# A nanobody on the helices of a DUF86 protein

The starting design is a nanobody that lays its CDR3 loop against the helices of its target, a DUF86 domain-containing protein from Thermoproteaceae. Every structure and binding outcome here is computed rather than measured.

Target sequence: MARIRALAEYAAKLTAYLDGVVKRGYDLADWDDLMAILHALQLQAQALVDAAQRAASLLGEPAQTYAEAGESLFRRGVFDAEDLRLYRSIVGFRNVVVCGYASVDAARVDEILRTGLYRKVLALIDKIARALPDPQ

Starting nanobody: QVKLQQSGGGLVQPGGSLRLSCAASESIEGFKSVGWYRQAPGNQRELVATIRGGGTTEYADSVKGRFTISRDNAKNTVYLQMNNLEPGDTAVYYCNLVILLFYGADEDYWGQGTQVTVSS

Here is the predicted structure of the unmutated complex.
Amino acid sequence: MARIRALAEYAAKLTAYLDGVVKRGYDLADWDDLMAILHALQLQAQALVDAAQRAASLLGEPAQTYAEAGESLFRRGVFDAEDLRLYRSIVGFRNVVVCGYASVDAARVDEILRTGLYRKVLALIDKIARALPDPQ
Amino acid sequence: QVKLQQSGGGLVQPGGSLRLSCAASESIEGFKSVGWYRQAPGNQRELVATIRGGGTTEYADSVKGRFTISRDNAKNTVYLQMNNLEPGDTAVYYCNLVILLFYGADEDYWGQGTQVTVSS
């Protein structure tokens, strides 16, 4: 399992990329824009769920699923209720995207970009990293 | 659970002004929409004013030019400034917050309601 700090640094690069996309403007009807944005969001979500699963293991509550990892972090006080709700939704989003981009709601993706919600993915990873030492 | 605590309201004469406040118990960044609805007795709840997450505001035609919605993200608070009030503005005013999620149903939260009465 990747070290949580490395996952956070990787997610920060993806977040900076998405910040640039929002600033420059995008068109989700343009296939090149859609593919790049969905891939970046997918990789962000993957970094979070991997970090959560590793943190759950380090806390002595290894999780068999990404969803279970979020529950473990909530029980251990790493996530508050708002964090867990958002985390669960990110797991759901990740599952849809890995099944194929055709199932993704473009209007939802547009809202995620315009509101800056994608930045909260990084915030959750950073929260995990600050709550736990990550043995190198 | 986000809690929305409303304040302001009360009895005011026609032409008067009131300011409604709605403080959220958690961060409101990443919202889909935040705003105000109102309901007079016997009527359906109707939109008054909203701010969408992208910053776009929307007002009911009946309040345009008289009401102004604003927010203070640092305080997790949204405001409704109501000027030149009319008897037809009499209602219970509810703040509403819709939290945007990555997947699934968005989360919809309501304040407790604040009575506004415009009467001479």

Numbering runs sequentially along each chain, without an antibody scheme. The binder's F102 sits among the target's L86, S89, I90, F93, I112, L117 and V121, flanked by its loop neighbours L100, L101 and Y103. Around them, the binder's K32, D106 and E107 form salt bridges with the target's E111, R108 and R85, respectively.

## CDR3 and its neighbouring loops

The first variant combines G53E in CDR2 with G104L in CDR3. G53 grazes the target's R114 and T115, while the G104 backbone hydrogen-bonds to target R108. The complex is predicted to bind far less tightly than the start, which remains the working design. No reliable pose emerges, perhaps because one glycine site cannot accommodate a side chain.

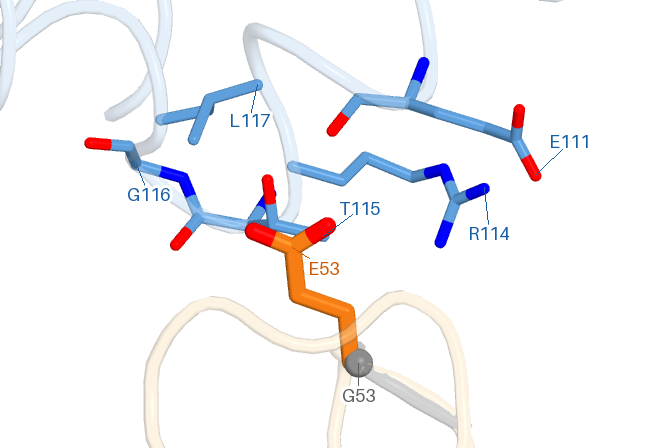
G53E overlaid on the earlier pose near R114 and T115, with the old residue gray, the new orange and target residues blue. The close-ups each come from a single predicted structure, whose polar contacts are dashed; only those that persist from model to model count as bonds in the text.

Next come S27I, at a CDR1 serine brushing target K120, and L100R, at a leucine lying against target R108, E111, I112, T115 and L117. With both in place, the modelled binder falls far short of the working design. Its placement is uncertain, but arginine plausibly suits this partly greasy patch poorly, especially beside R108.

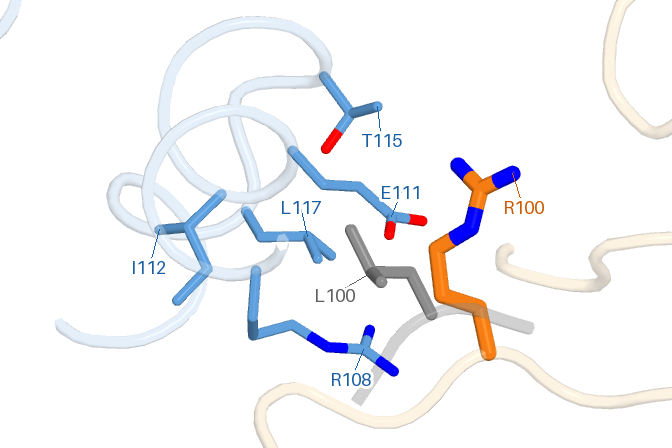
L100R beside target R108, E111, I112, T115 and L117.

F102I changes the central phenylalanine, and Y109K replaces a tyrosine that skims target R85. The model says the pair greatly weakens the interface. It finds no convincing pose; isoleucine may fail to fill the ring's hydrophobic pocket, though Y109K could contribute.

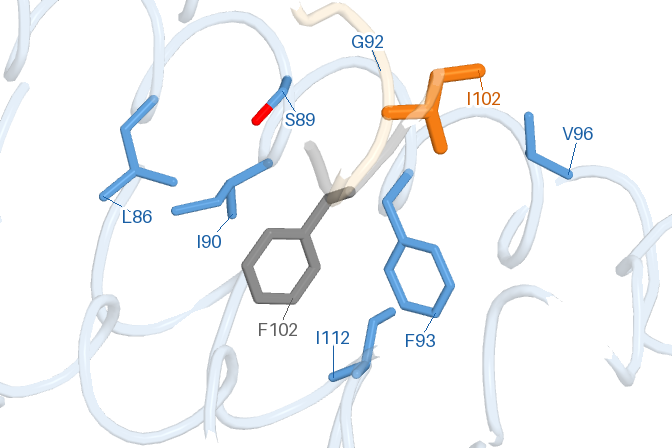
F102I among target L86, I90, F93 and I112.

L100F and F102Y enlarge the leucine beside target T115 and the ring in that pocket. Predicted affinity seems to stay about where it was, and neither substitution is kept. F100 retains the leucine's partners and Y102 loses only target L86, suggesting that both sites can accept these aromatics.

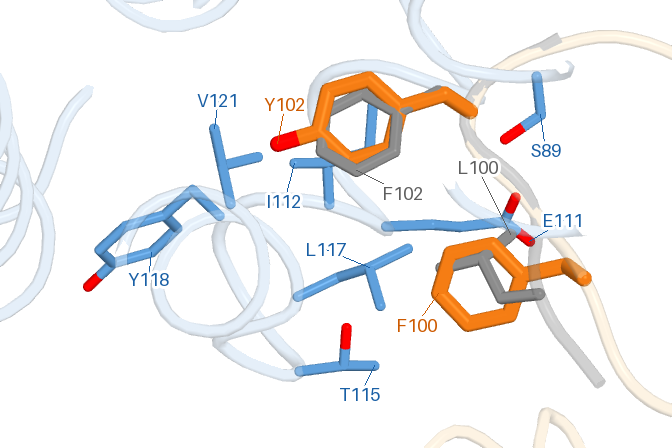
F102Y and L100F with target S89, I112, T115 and L117.

G54D changes a CDR2 glycine just reaching target R114. Alongside it, L101F changes a leucine resting on target L86 and S89, its backbone bonded to R108. This complex is predicted to bind more tightly and becomes the working design. D54 now lies against R114, and F101 adds R85 to the leucine's contacts. Complementary charge and a broader packing surface could each help.

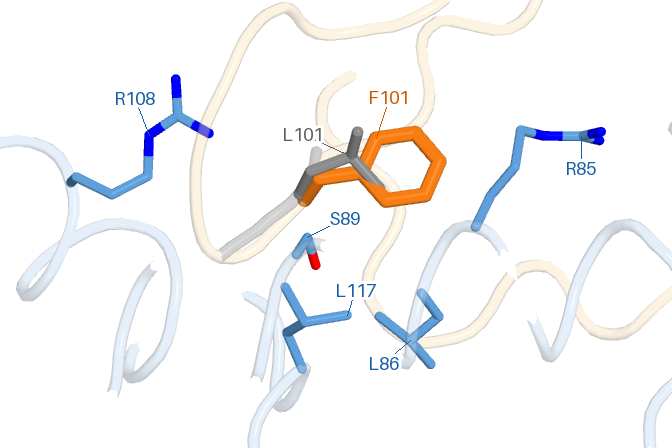
L101F against target R85, L86 and S89.

## CDR1 and the edges of the pocket

E26R reverses a CDR1 charge near the target's acidic D80 and E82, while Y103I replaces a ring touching target S89, G92, F93 and V96. With these in place, the binder is predicted to outbind the working design, and both carry forward. R26 forms salt bridges with target D80 and D83, although it also approaches the positive K127. I103 gives up V96. Turning repulsion into attraction is a likely benefit, but neither substitution is tested alone.

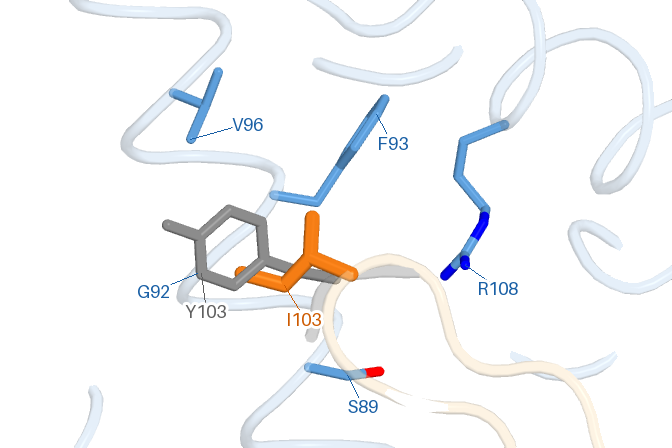
Y103I beside target S89, G92, F93 and V96.

F31V, I99A and A105S alter peripheral residues: F31 grazes target T115, and the other two make no consistent contact. The model says the trio strengthens the interface, so all three join the working design. The S105 backbone hydrogen-bonds to target R85 and the binder's Q1 meets target E82, while some other contacts with R85 and R119 disappear. A subtle adjustment of the loops may be responsible, as the contacts give no clear explanation.

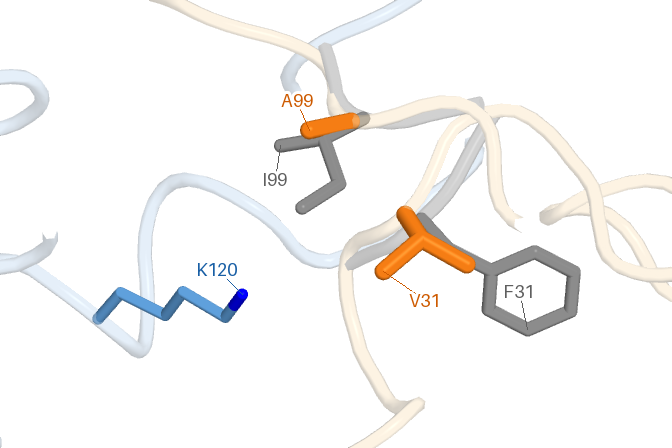
F31V and I99A with target K120.

R26K swaps the arginine bridging target D80 and D83, and I103R replaces an isoleucine now resting on target S89 and G92. It would seem that computed affinity ends up much lower. There is no dependable pose. Lysine preserves the charge at 26, making the long, charged side chain at 103 the likelier problem.

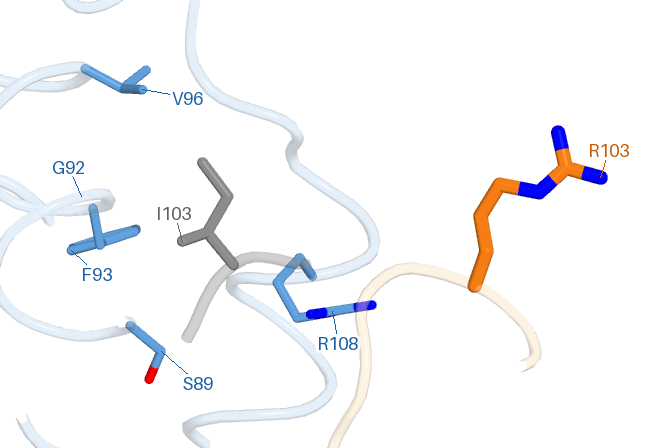
I103R overlaid on the earlier pose near target S89, G92 and F93.

I103R appears again, with G30N and K32L. G30 lightly touches target T115, G116, L117 and K120, and K32 pairs with target E111. The complex is expected to bind far less tightly than the working design. The model cannot place it reliably; removing a salt bridge may compound the cost of charge at 103.

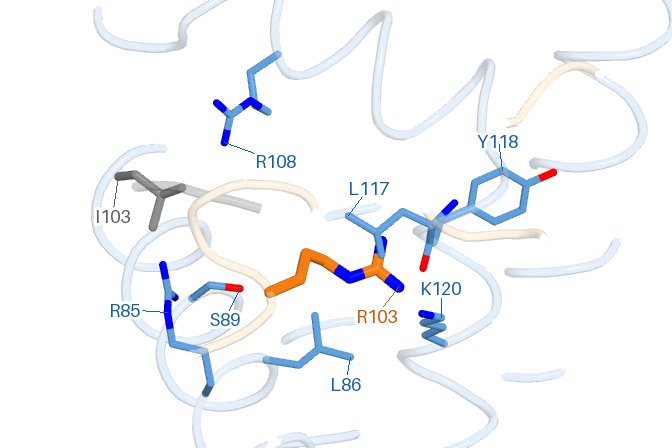
I103R on the earlier pose, with target R85, S89 and R108.

Another variant combines G30L near target T115, I103A over S89 and G92, and E107N at the salt bridge to R85. So changed, the modelled binder appears to underperform the working design by a wide margin. With no trustworthy pose, crowding at 30, reduced packing at 103 and lost charge pairing all remain possible causes.

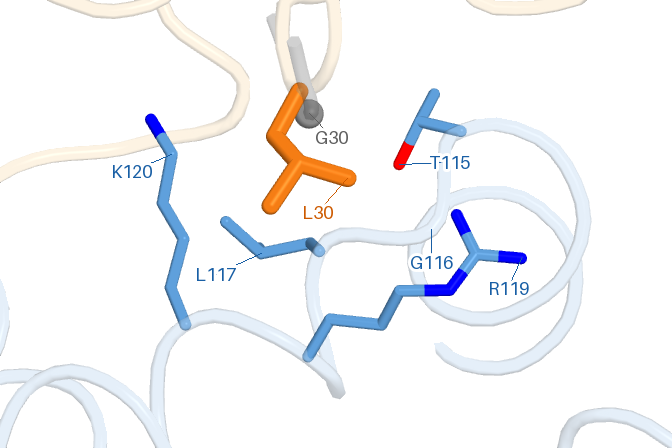
G30L overlaid on the earlier pose near target T115, G116 and K120.

## Along the CDR3 tip

L100F and I103F put rings where leucine meets target R108, E111, T115 and L117, and isoleucine meets S89 and G92. The model says they weaken the interface sharply. F100 adds target I112 and F103 adds F93 and V96, yet the binder's R26 trades its D80 and D83 bridges for one with E82 and nears the positive K120. The extra bulk may shift the binder at the expense of distant contacts.

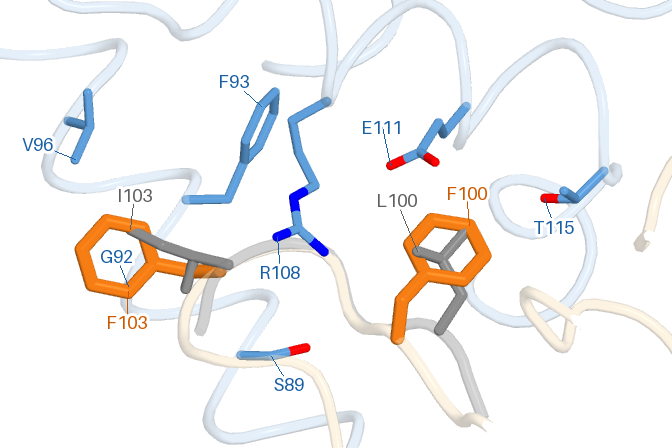
L100F and I103F with target F93, V96, E111 and T115.

F101L shrinks the ring on target R85, L86 and S89, I103E puts an acid by G92, and S105G changes the residue whose backbone bonds to R85. Predicted affinity comes out much lower. L101 loses R85 and L86, G105 loses the hydrogen bond, and E103 lies against G92 and F93. Thinner packing and an unpaired charge are plausible costs.

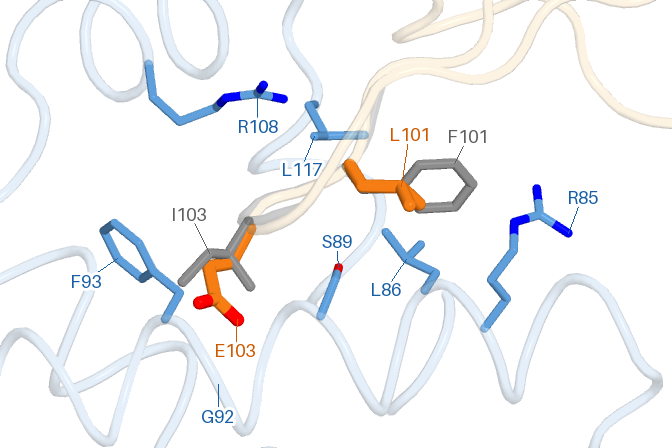
F101L and I103E near target L86, S89, G92 and F93.

G30Y, L100H and G104R alter the glycine near target G116, the leucine against L117 and the glycine bonded to R108. The resulting complex is computed to bind far less tightly than the working design. No clear pose forms. Bulk at either glycine, polarity at 100 or repulsion from R108 could be responsible.

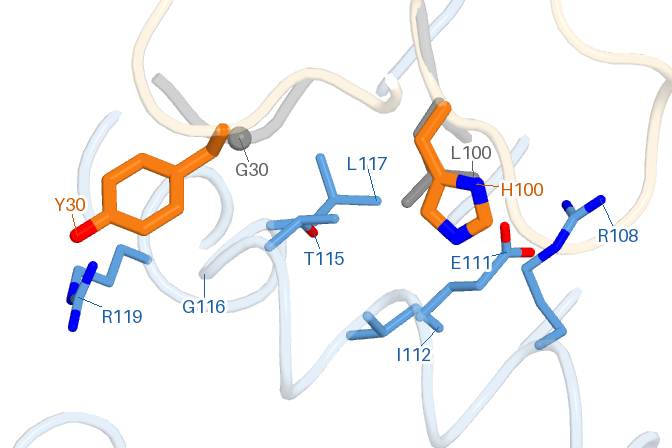
G30Y and L100H on the earlier pose, near target E111, T115 and L117.

G30S and L100F revisit the two positions beside target T115 and L117, while S105I replaces the serine bonded to R85. With these substitutions, the binder is predicted to underperform the working design. S30 gains a hydrogen bond to the T115 backbone and F100 reaches target I112, but I105 loses R85. The binder's R26 again exchanges D80 and D83 for E82, and these losses may outweigh the gains.

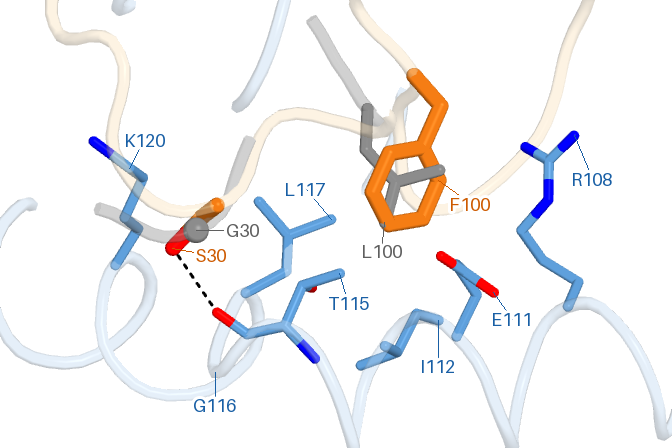
L100F and G30S beside target I112, T115, L117 and K120.

D54E lengthens the acid paired with target R114, and F102N replaces the ring in the hydrophobic pocket. The model says the interface becomes much weaker. It offers no reliable pose, but a small polar amide is probably a poor partner for the pocket's nonpolar walls.

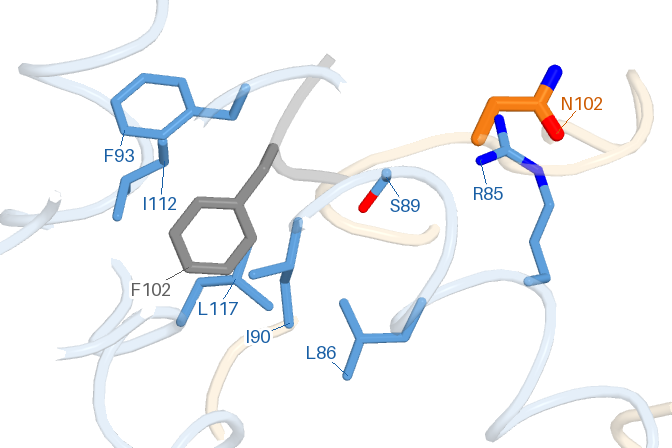
F102N overlaid on the earlier pose among target L86, I90, F93 and I112.

F102L and G104L put leucine in that pocket and at the glycine bonded to target R108. They would seem to leave computed affinity far lower. The pose is again unresolved. Either the missing ring or the lost flexibility of glycine would fit the earlier variants.

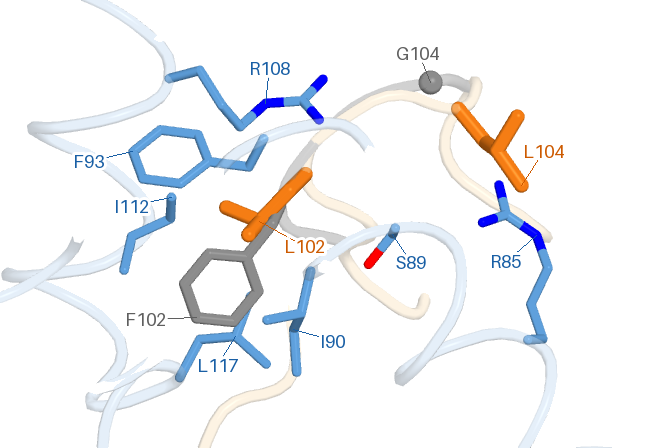
F102L and G104L on the earlier pose, with target F93, R108 and I112.

R26K changes the partner of target D80 and D83, while F101Q replaces the ring covering R85, L86 and S89. The complex is predicted to bind far less tightly than the working design. K26 keeps both salt bridges. Q101 hydrogen-bonds to S89 and retains the backbone bond to R108 but loses the ring's packing, which seems the likelier cost.

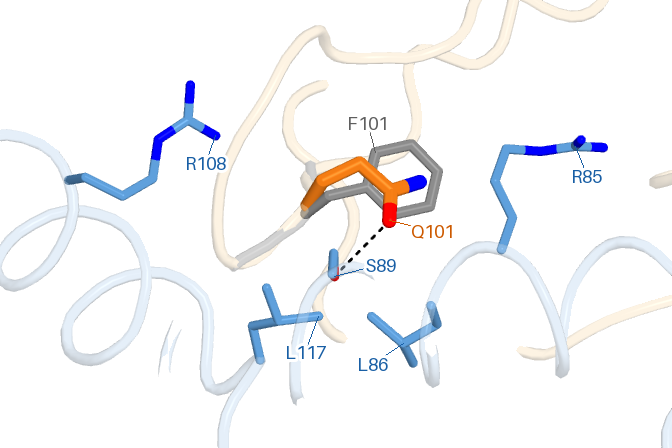
F101Q beside target R85, L86, S89 and R108.

## The whole interface

The best design carries E26R, F31V, G54D, I99A, L101F, Y103I and A105S. It has a confidently modelled interface and is predicted to bind far better than the start.

Final nanobody: QVKLQQSGGGLVQPGGSLRLSCAASRSIEGVKSVGWYRQAPGNQRELVATIRGDGTTEYADSVKGRFTISRDNAKNTVYLQMNNLEPGDTAVYYCNLVALFFIGSDEDYWGQGTQVTVSS

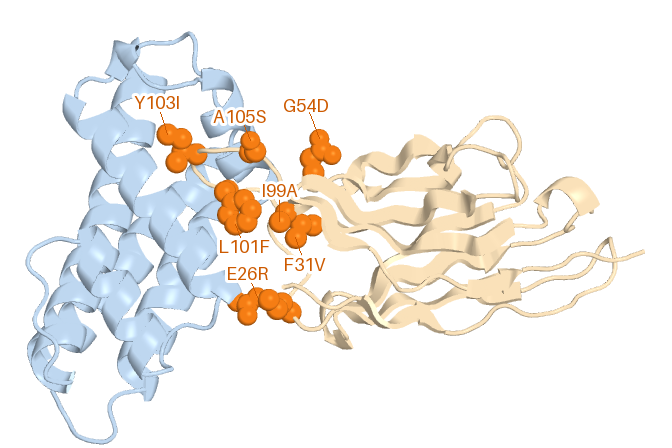
The final complex, with the target pale blue, the binder pale orange and side chains that differ from the start as orange spheres.

Because the substitutions come in groups, preferences at single positions are inferences. The predictions favor a hydrophobic CDR3 tip: leucine at 100, phenylalanine at 101, an aromatic ring at 102 and isoleucine at 103. Backbone hydrogen bonds from G104 and S105 support it.

Around that core, they favor complementary charges: a positive residue at binder position 26 facing target D80 and D83, lysine at 32 facing E111, and acids at 54, 106 and 107 facing R114, R108 and R85.

They disfavor variants that put charged or strongly polar side chains at 100 through 103, remove the ring at 102, or replace the glycines at 30 and 104. Added bulk also calls for caution, since more contact at the tip can come with lost salt bridges at the rim and weaker predicted binding.